Biochemist: The target is a DUF1801 domain-containing protein from Bacillales.

Target sequence: MKNGSEKPVKKKLTGPEQVEEFMGKLQHPLKEEIEEVRKIILSSDTRITEQIKWNAPSYLVDNDDRITFNLKGKGFFRLVFHCGAKVNPEAKNEPLFVDHTGLLEWQANDRAIVKFSEKDDIKAKEDGLRTVISEWIKATC

Starting minibinder: SINEELRRAFKKILPILQAMERSFRRMLARTSSRGEKRSLKHLIEGAMMAQVNAGELIKNPEMALQ

Predicted starting complex, target first:
């Protein structure tokens, strides 16, 4: 999309607009639960914003993605907690922090998953989820 | 079964993706070029997300058939 000609001005979607469009088209059996989790993430820290990256909603602080949905599968979905390409010296030998909520499944010392299945009650997991989101941002931002 | 064969294939792919990520991170640590740093960061992130997807397919190989 280039400017400087007689072409109409084309408005690029913002990150939040990208996610609104994506959610409007989303065909996932757990769409309602995905929306609930989205609201929890966005309301956990005023610095969080959203965009579409890796074909899914992704949540960033200071332009760095940290939490990204993985929506593959029909009876479940996941949140991926990550640091992109950032190096975390504190995570060389141990996980970034001790997860007292039990929600995180660690894949590396600086990468973890939270899985939500159709049996899960999002409301029951909300406080734990807010805790791990806060701890992740504290440890990586 | 075809699901078991798919699971085995994805189990073989996962350590390859992990090795790719490690290699890209070593290259990133050695380069001073801004252009190379940007490209390597992108490759690291791609390898990371590919690992997440491979992990999913190991757990649910039937998803590859959909």
């Amino acid at each position: 999309m280039k400017n400087g000609s007689e072409k109409p001005v084309k408005k690029k979607l913002t990150g939040p607009e990208q996610v609104e469009e994506f959610m409007g088209k989303l065909q996932h059996p757990l769409k309602e639960e995905i929306e609930e989790v989205r609201k929890i993430i966005l309301s956990s820290d005023t610095r969080i914003t959203e965009q579409i990256k890796w074909n899914a909603p992704s949540y960033l602080v200071d332009n760095d993605d940290r939490i990204t949905f993985n929506l593959k599968g029909k009876g479940f979905f996941r949140l991926v907690f990550h640091c992109g390409a950032k190096v975390n010296p504190e995570a060389k030998n141990e996980p970034l922090f001790v997860d007292h909520t039990g929600l995180l499944e660690w894949q590396a010392n600086d990468r973890a998953i939270v899985k939500f299945s159709e049996k899960d009650d999002i409301k029951a997991k909300e406080d734990g989820l807010r805790t791990v989101i806060s701890e992740w941002i504290k440890a990586t931002c | 079964s075809i699901n078991e064969e798919l699971r085995r294939a994805f189990k073989k792919i996962l350590p390859i993706l992990q090795a790719m990520e490690r290699s890209f991170r070593r290259m990133l640590a050695r380069t001073s070029s801004r252009g190379e740093k940007r490209s390597l960061k992108h490759l690291i992130e791609g390898a990371m997300m590919a690992q997440v997807n491979a992990g999913e397919l190991i757990k649910n190989p039937e998803m590859a058939l959909q």

Structural biologist: Every structure and binding effect here is a computer prediction, not a measurement.

Biochemist: What happens with E56K, in the binder's second helix?

Structural biologist: Computed binding goes down sharply. The glutamate lies against the target's F76 and R78 and forms a salt bridge with that arginine. With lysine, no reliable bound arrangement emerges, so there are no new contacts to read. A likely cause is that positive charge now faces positive charge.

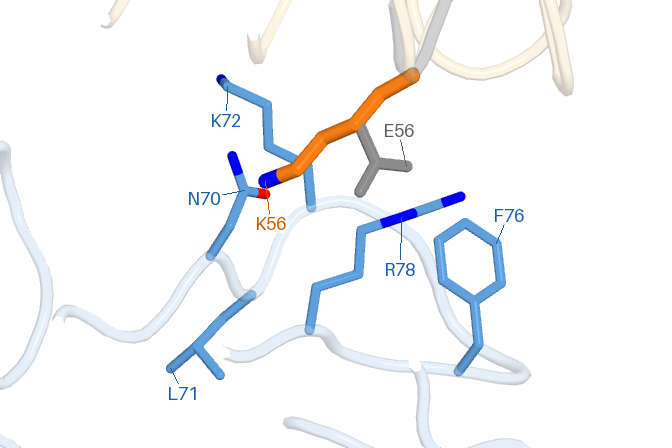
E56K laid onto the earlier pose near target N70, L71, K72, F76 and R78, with the old side chain gray, the new one orange and target residues blue. Dashes in these pictures mark polar contacts in a single prediction; the discussion ignores those that don't recur across predictions.

Biochemist: And E21D with R25L, both in the first helix?

Structural biologist: The pair takes computed binding down. Aspartate keeps the salt bridge from position 21 to the target's R111. The binder's R25, despite sitting near that like charge, hydrogen-bonds to the target's backbone at G84 and A85. Leucine's side chain cannot do that and only grazes A85 and V87. I suspect those lost bonds, though this candidate cannot separate the swaps.

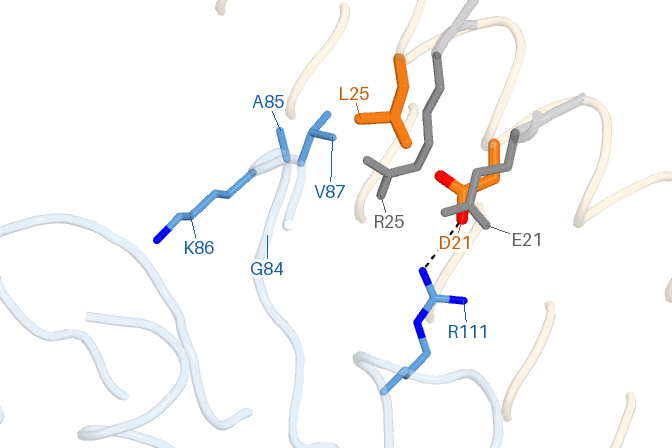
R25L and E21D beside target G84, A85, K86, V87 and R111.

Biochemist: How does M48I in the second helix fare?

Structural biologist: Computed binding goes up, and this becomes the running best. Methionine rests against the target's H82 and R111. Isoleucine keeps R111 but meets G84 instead, while the binder's M49 takes over the contact with H82. A compact, branched side chain may fit this spot more snugly and leave room for its neighbour.

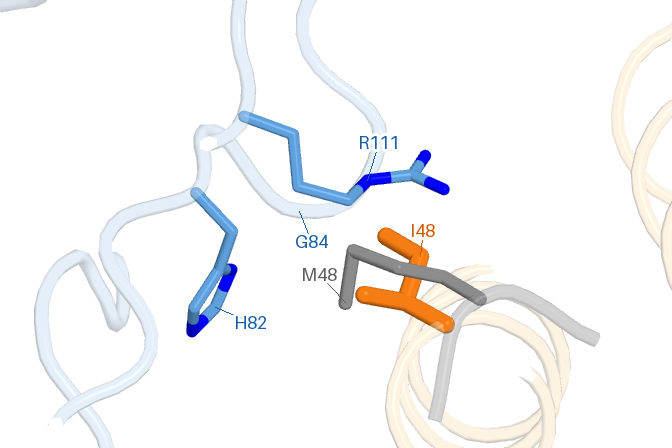
M48I with target H82, G84 and R111.

Biochemist: Building on I48, what about N53D and A54V, further along that helix?

Structural biologist: Up goes computed binding, so both join the running best. Aspartate preserves asparagine's hydrogen bond to the target's N70 and its contact with K72, and adds a salt bridge to that lysine. Binder position 54 has no lasting contact as alanine or valine. The new charge pair is the plausible explanation, but neither swap is tested alone.

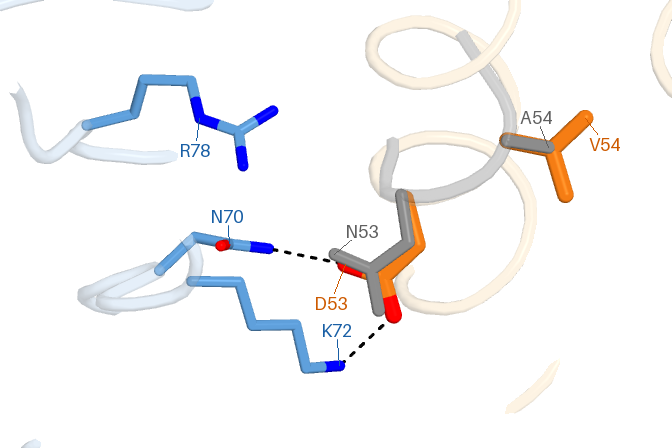
N53D and A54V near target N70, K72 and R78.

Biochemist: Suppose I48M is combined with M63S, in the third helix.

Structural biologist: That candidate's computed binding goes down. Position 48 trades the target's G84 for H82 again, undoing a favorable swap. Meanwhile the binder's M63 lies across the target's K72 and F76, and the small, polar serine holds on to neither. Both changes could contribute.

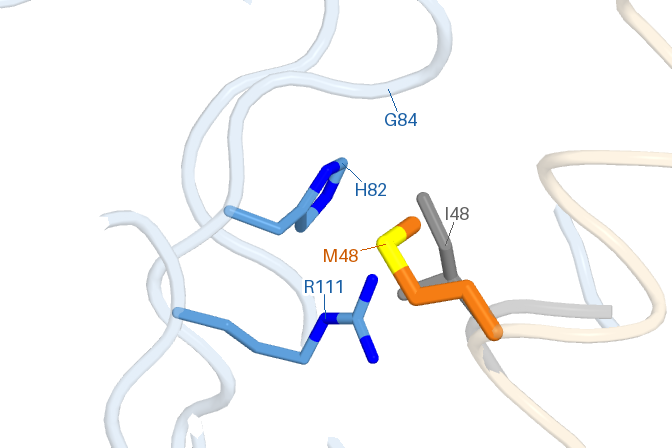
I48M with target H82, G84 and R111.

Biochemist: What does E56Q do?

Structural biologist: It sends computed binding down. In the running best, E56 touches the target's F76 and makes salt bridges with R78 and K115. Glutamine hydrogen-bonds to R78, E105 and Q107 and rests against R78 and I113, but lacks the charge and leaves F76. The binder's I48 also loses the target's G84. Apparently the new bonds don't repay those losses.

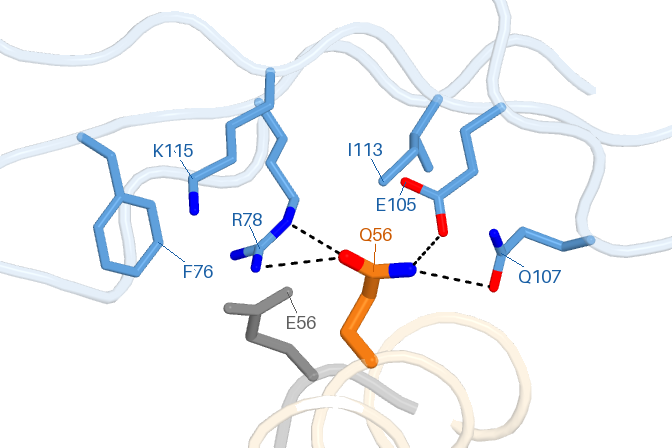
E56Q among target F76, R78, E105, Q107, I113 and K115.

Biochemist: And E56D?

Structural biologist: Computed binding goes down here too. Aspartate retains the charge and still pairs with the target's R78, but it is a carbon shorter and loses F76 and K115. That suggests reach matters at this position, and negative charge alone is not enough.

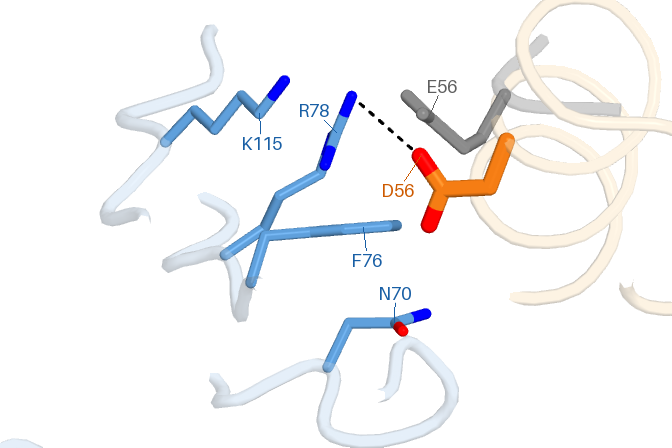
E56D near target N70, F76, R78 and K115.

Biochemist: What about E21D by itself?

Structural biologist: Computed binding holds about level, and the running best stays as it is. Either acid forms the salt bridge with the target's R111, although the binder's R25 loses its hydrogen bond to the target's A85 backbone. This points toward R25L as the cost in the earlier pair, with the caveat that the binder has changed since.

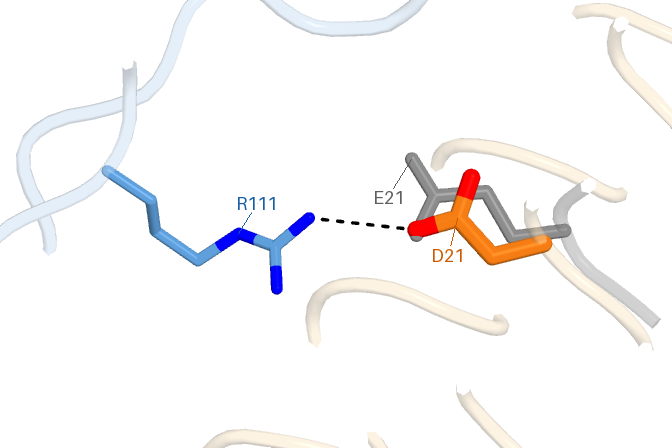
E21D beside target R111.

Biochemist: How does E56H compare?

Structural biologist: With histidine, computed binding goes down. Its ring still lies against the target's F76 and R78, but the salt bridges to R78 and K115 vanish. A small, mostly neutral ring seems to add nothing that replaces them.

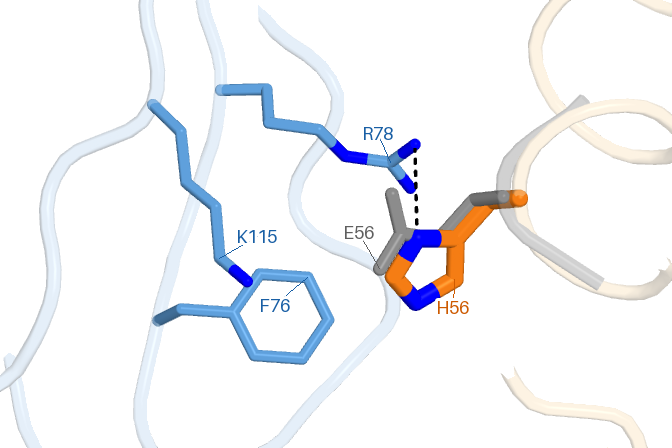
E56H with target F76, R78 and K115.

Biochemist: What comes of I44L, in the second helix?

Structural biologist: Computed binding goes down. Both side chains touch the target's A85, and the visible difference is that the binder's I48 loses contact with the target's G84. Moving the branch point may alter how the helix sits against that loop, but the contacts explain little here.

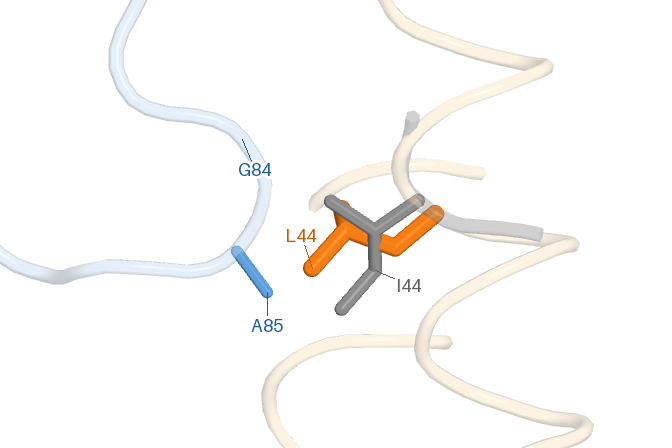
I44L next to target G84 and A85.

Biochemist: And I48Y?

Structural biologist: Tyrosine brings computed binding down. It keeps the target's R111 and spreads onto V80 and H82, but gives up G84, and the binder's Q51 loses its hydrogen bond to R111. The ring may crowd its surroundings. Like methionine, it is longer than isoleucine, reaches H82 and fares less well.

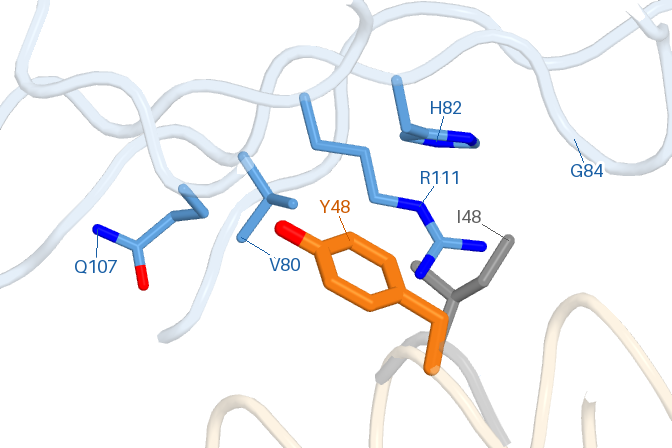
I48Y among target V80, H82, G84, Q107 and R111.

Biochemist: What is the result of R25H with E56V?

Structural biologist: Computed binding goes down a long way. Histidine leans on the target's A85 and V87 without arginine's hydrogen bonds to the loop backbone. Valine, short and uncharged, loses the salt bridges and only brushes the target's R78, Q107 and I113. The binder's K59 also loses its salt bridge to the target's E105, and I48 leaves G84. Separate patches weaken together, so I can't divide the blame.

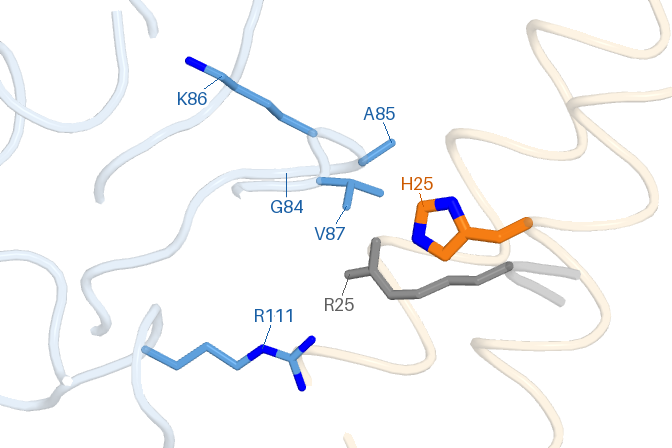
R25H by target G84, A85, K86, V87 and R111.

Biochemist: How about G46A and E56W, both in the second helix?

Structural biologist: Computed binding goes up, making this the running best. Tryptophan gives up glutamate's salt bridges but spreads across the target's F76, R78, Q107, I113 and K115. It also hydrogen-bonds to E105 and has a backbone hydrogen bond with Q107, while the binder's D53 picks up a salt bridge to R78. A broad ring suits the long stems of arginine and lysine, so coverage may substitute for charge.

Position 46 only skims the target's W54 before and after, though alanine generally steadies a helix better than glycine. Tryptophan looks like the main contributor, but it is never tested alone.

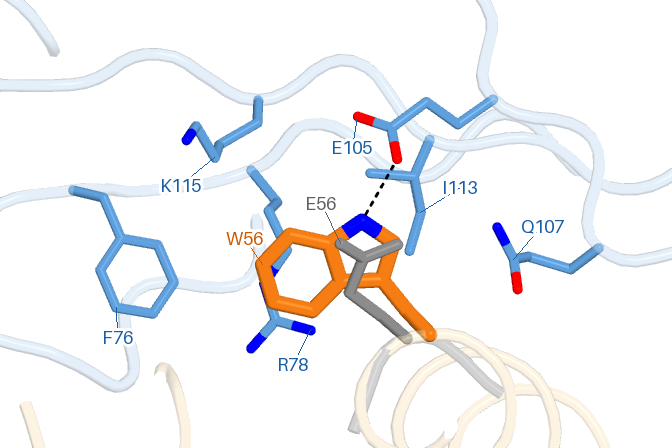
E56W, with the old binder laid onto the new pose, among target F76, R78, E105, Q107, I113 and K115.

Biochemist: With A46 and W56 carried forward, what do D53P and N60W do?

Structural biologist: They drive computed binding steeply down. The binder's D53 has salt bridges to the target's K72 and R78, whereas proline merely grazes N70 and tends to distort a helix. The nearby W56 loses its hydrogen bonds with the target's E105 and Q107. In the binder's loop, N60 just skims E105 and W60 finds no stable partner. Proline is an obvious suspect, but the loop swap may matter too.

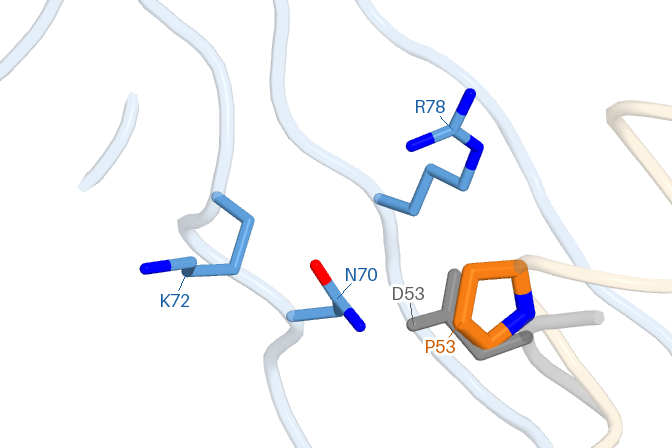
D53P near target N70, K72 and R78.

Biochemist: And E45M with V52L, in the second helix?

Structural biologist: Computed binding goes far down. The binder's E45 forms a salt bridge with the target's K53 and lies against W54, G84 and A85. Methionine loses the charge pair and touches only W54 and H82. The binder's V52 nestles among the target's V80, R111 and I113, of which leucine keeps just I113. Binder M49 and W56 shed contacts as well, so the helix may seat less well, through either swap or both.

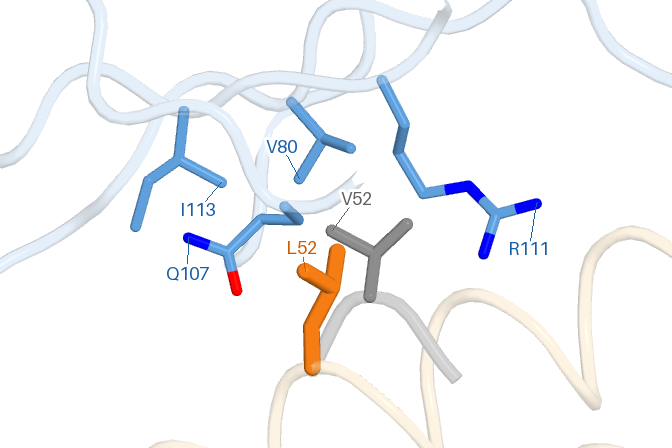
V52L with target V80, Q107, R111 and I113.

Biochemist: What does V52W do alone?

Structural biologist: It pushes computed binding down heavily. Tryptophan keeps the target's V80 and I113 and reaches N70, R78 and Q107, but leaves R111, and the binder's W56 loses its backbone hydrogen bond with Q107. Together with the leucine candidate, this suggests a site sized for valine, where extra bulk disturbs the neighbours.

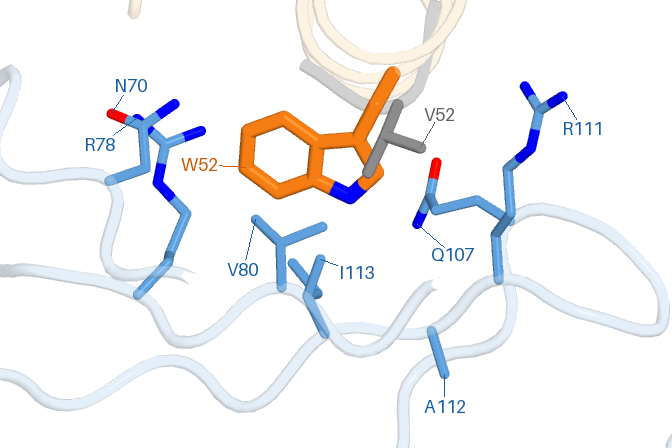
V52W among target N70, R78, V80, Q107, R111, A112 and I113.

Biochemist: What about N60D, in the binder's loop?

Structural biologist: Computed binding goes down by a large margin. Asparagine has only a glancing contact with the target's E105, and aspartate has no persistent one. Elsewhere contacts shuffle, with the binder's D53 losing its salt bridge to the target's R78. Repulsion from E105 or a changed loop shape is possible, but the contacts don't account for a drop this big.

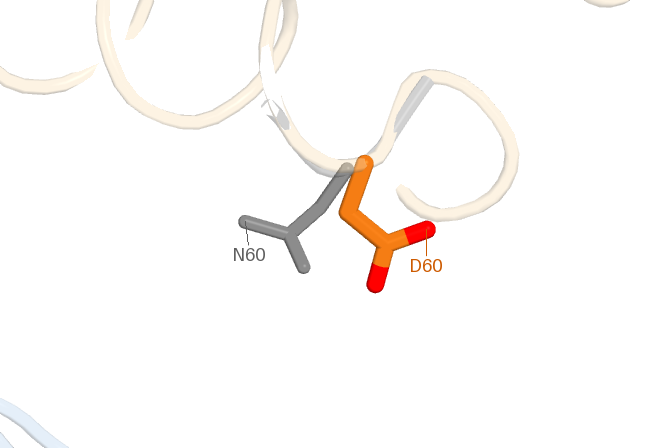
N60D, with the old binder laid onto the new pose and no target residue close enough to draw.

Biochemist: And R25N with M63D?

Structural biologist: For that pair, computed binding goes down. Asparagine loses arginine's hydrogen bond to the target's A85 backbone and only brushes V87. Aspartate at 63 keeps contact with the target's F76 and gains a salt bridge to K115, but the binder's W56 loses F76 and its hydrogen bond to E105. The new charge pair seemingly cannot offset these losses, though the swaps aren't separated.

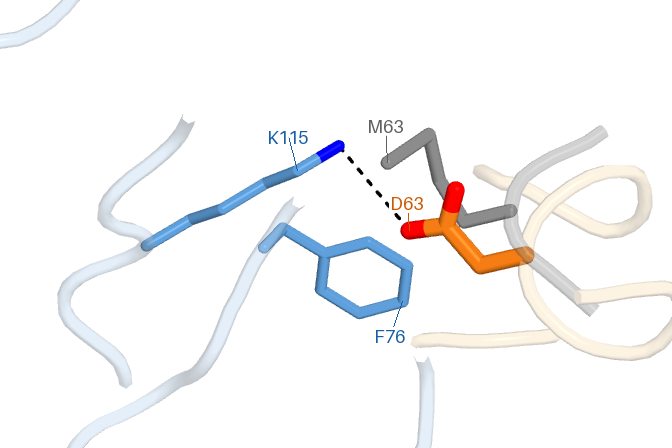
M63D with target F76 and K115.

Biochemist: Which design comes out best overall?

Structural biologist: The one carrying G46A, M48I, N53D, A54V and E56W. Its computed binding is far above the start's, and its interface is predicted with confidence.

Final sequence: SINEELRRAFKKILPILQAMERSFRRMLARTSSRGEKRSLKHLIEAAIMAQVDVGWLIKNPEMALQ

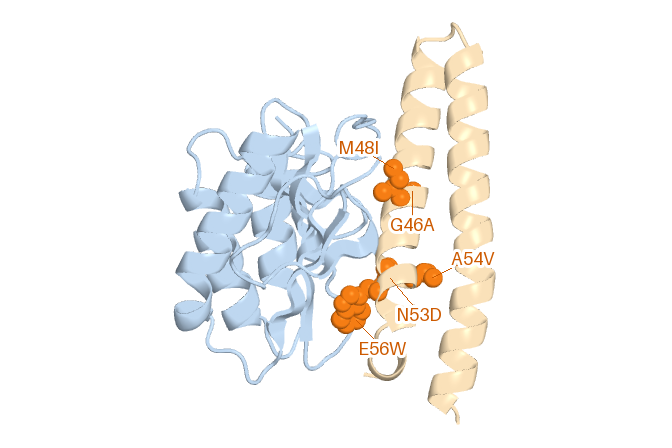
The final complex, with the target pale blue, the binder pale orange and side chains that differ from the start as orange spheres.

Biochemist: So what does this target want from a binder?

Structural biologist: The predictions favor an interface carried by the second helix, with a closely fitted hydrophobic middle. That means isoleucine at binder positions 44 and 48, against the target's A85 and R111 respectively, and valine at 52 among V80, R111 and I113. Binder M49 and Q51 add packing and a hydrogen bond, though neither is varied. At 56, a broad tryptophan spanning the target's F76 to K115 patch appears in the best design, and glutamate beats the other single swaps.

Around that, they favor acids facing the target's positive charges: binder E45 with target K53, binder D53 with K72 and R78, and either acid at binder 21 with R111. Keeping the binder's R25 for the target's loop backbone and M63 for F76 also looks preferable, though that evidence comes from paired swaps.

They argue against lysine or short side chains at 56, extra bulk at 48 or 52, leucine at 44, aspartate at 60 and, less certainly, proline at 53.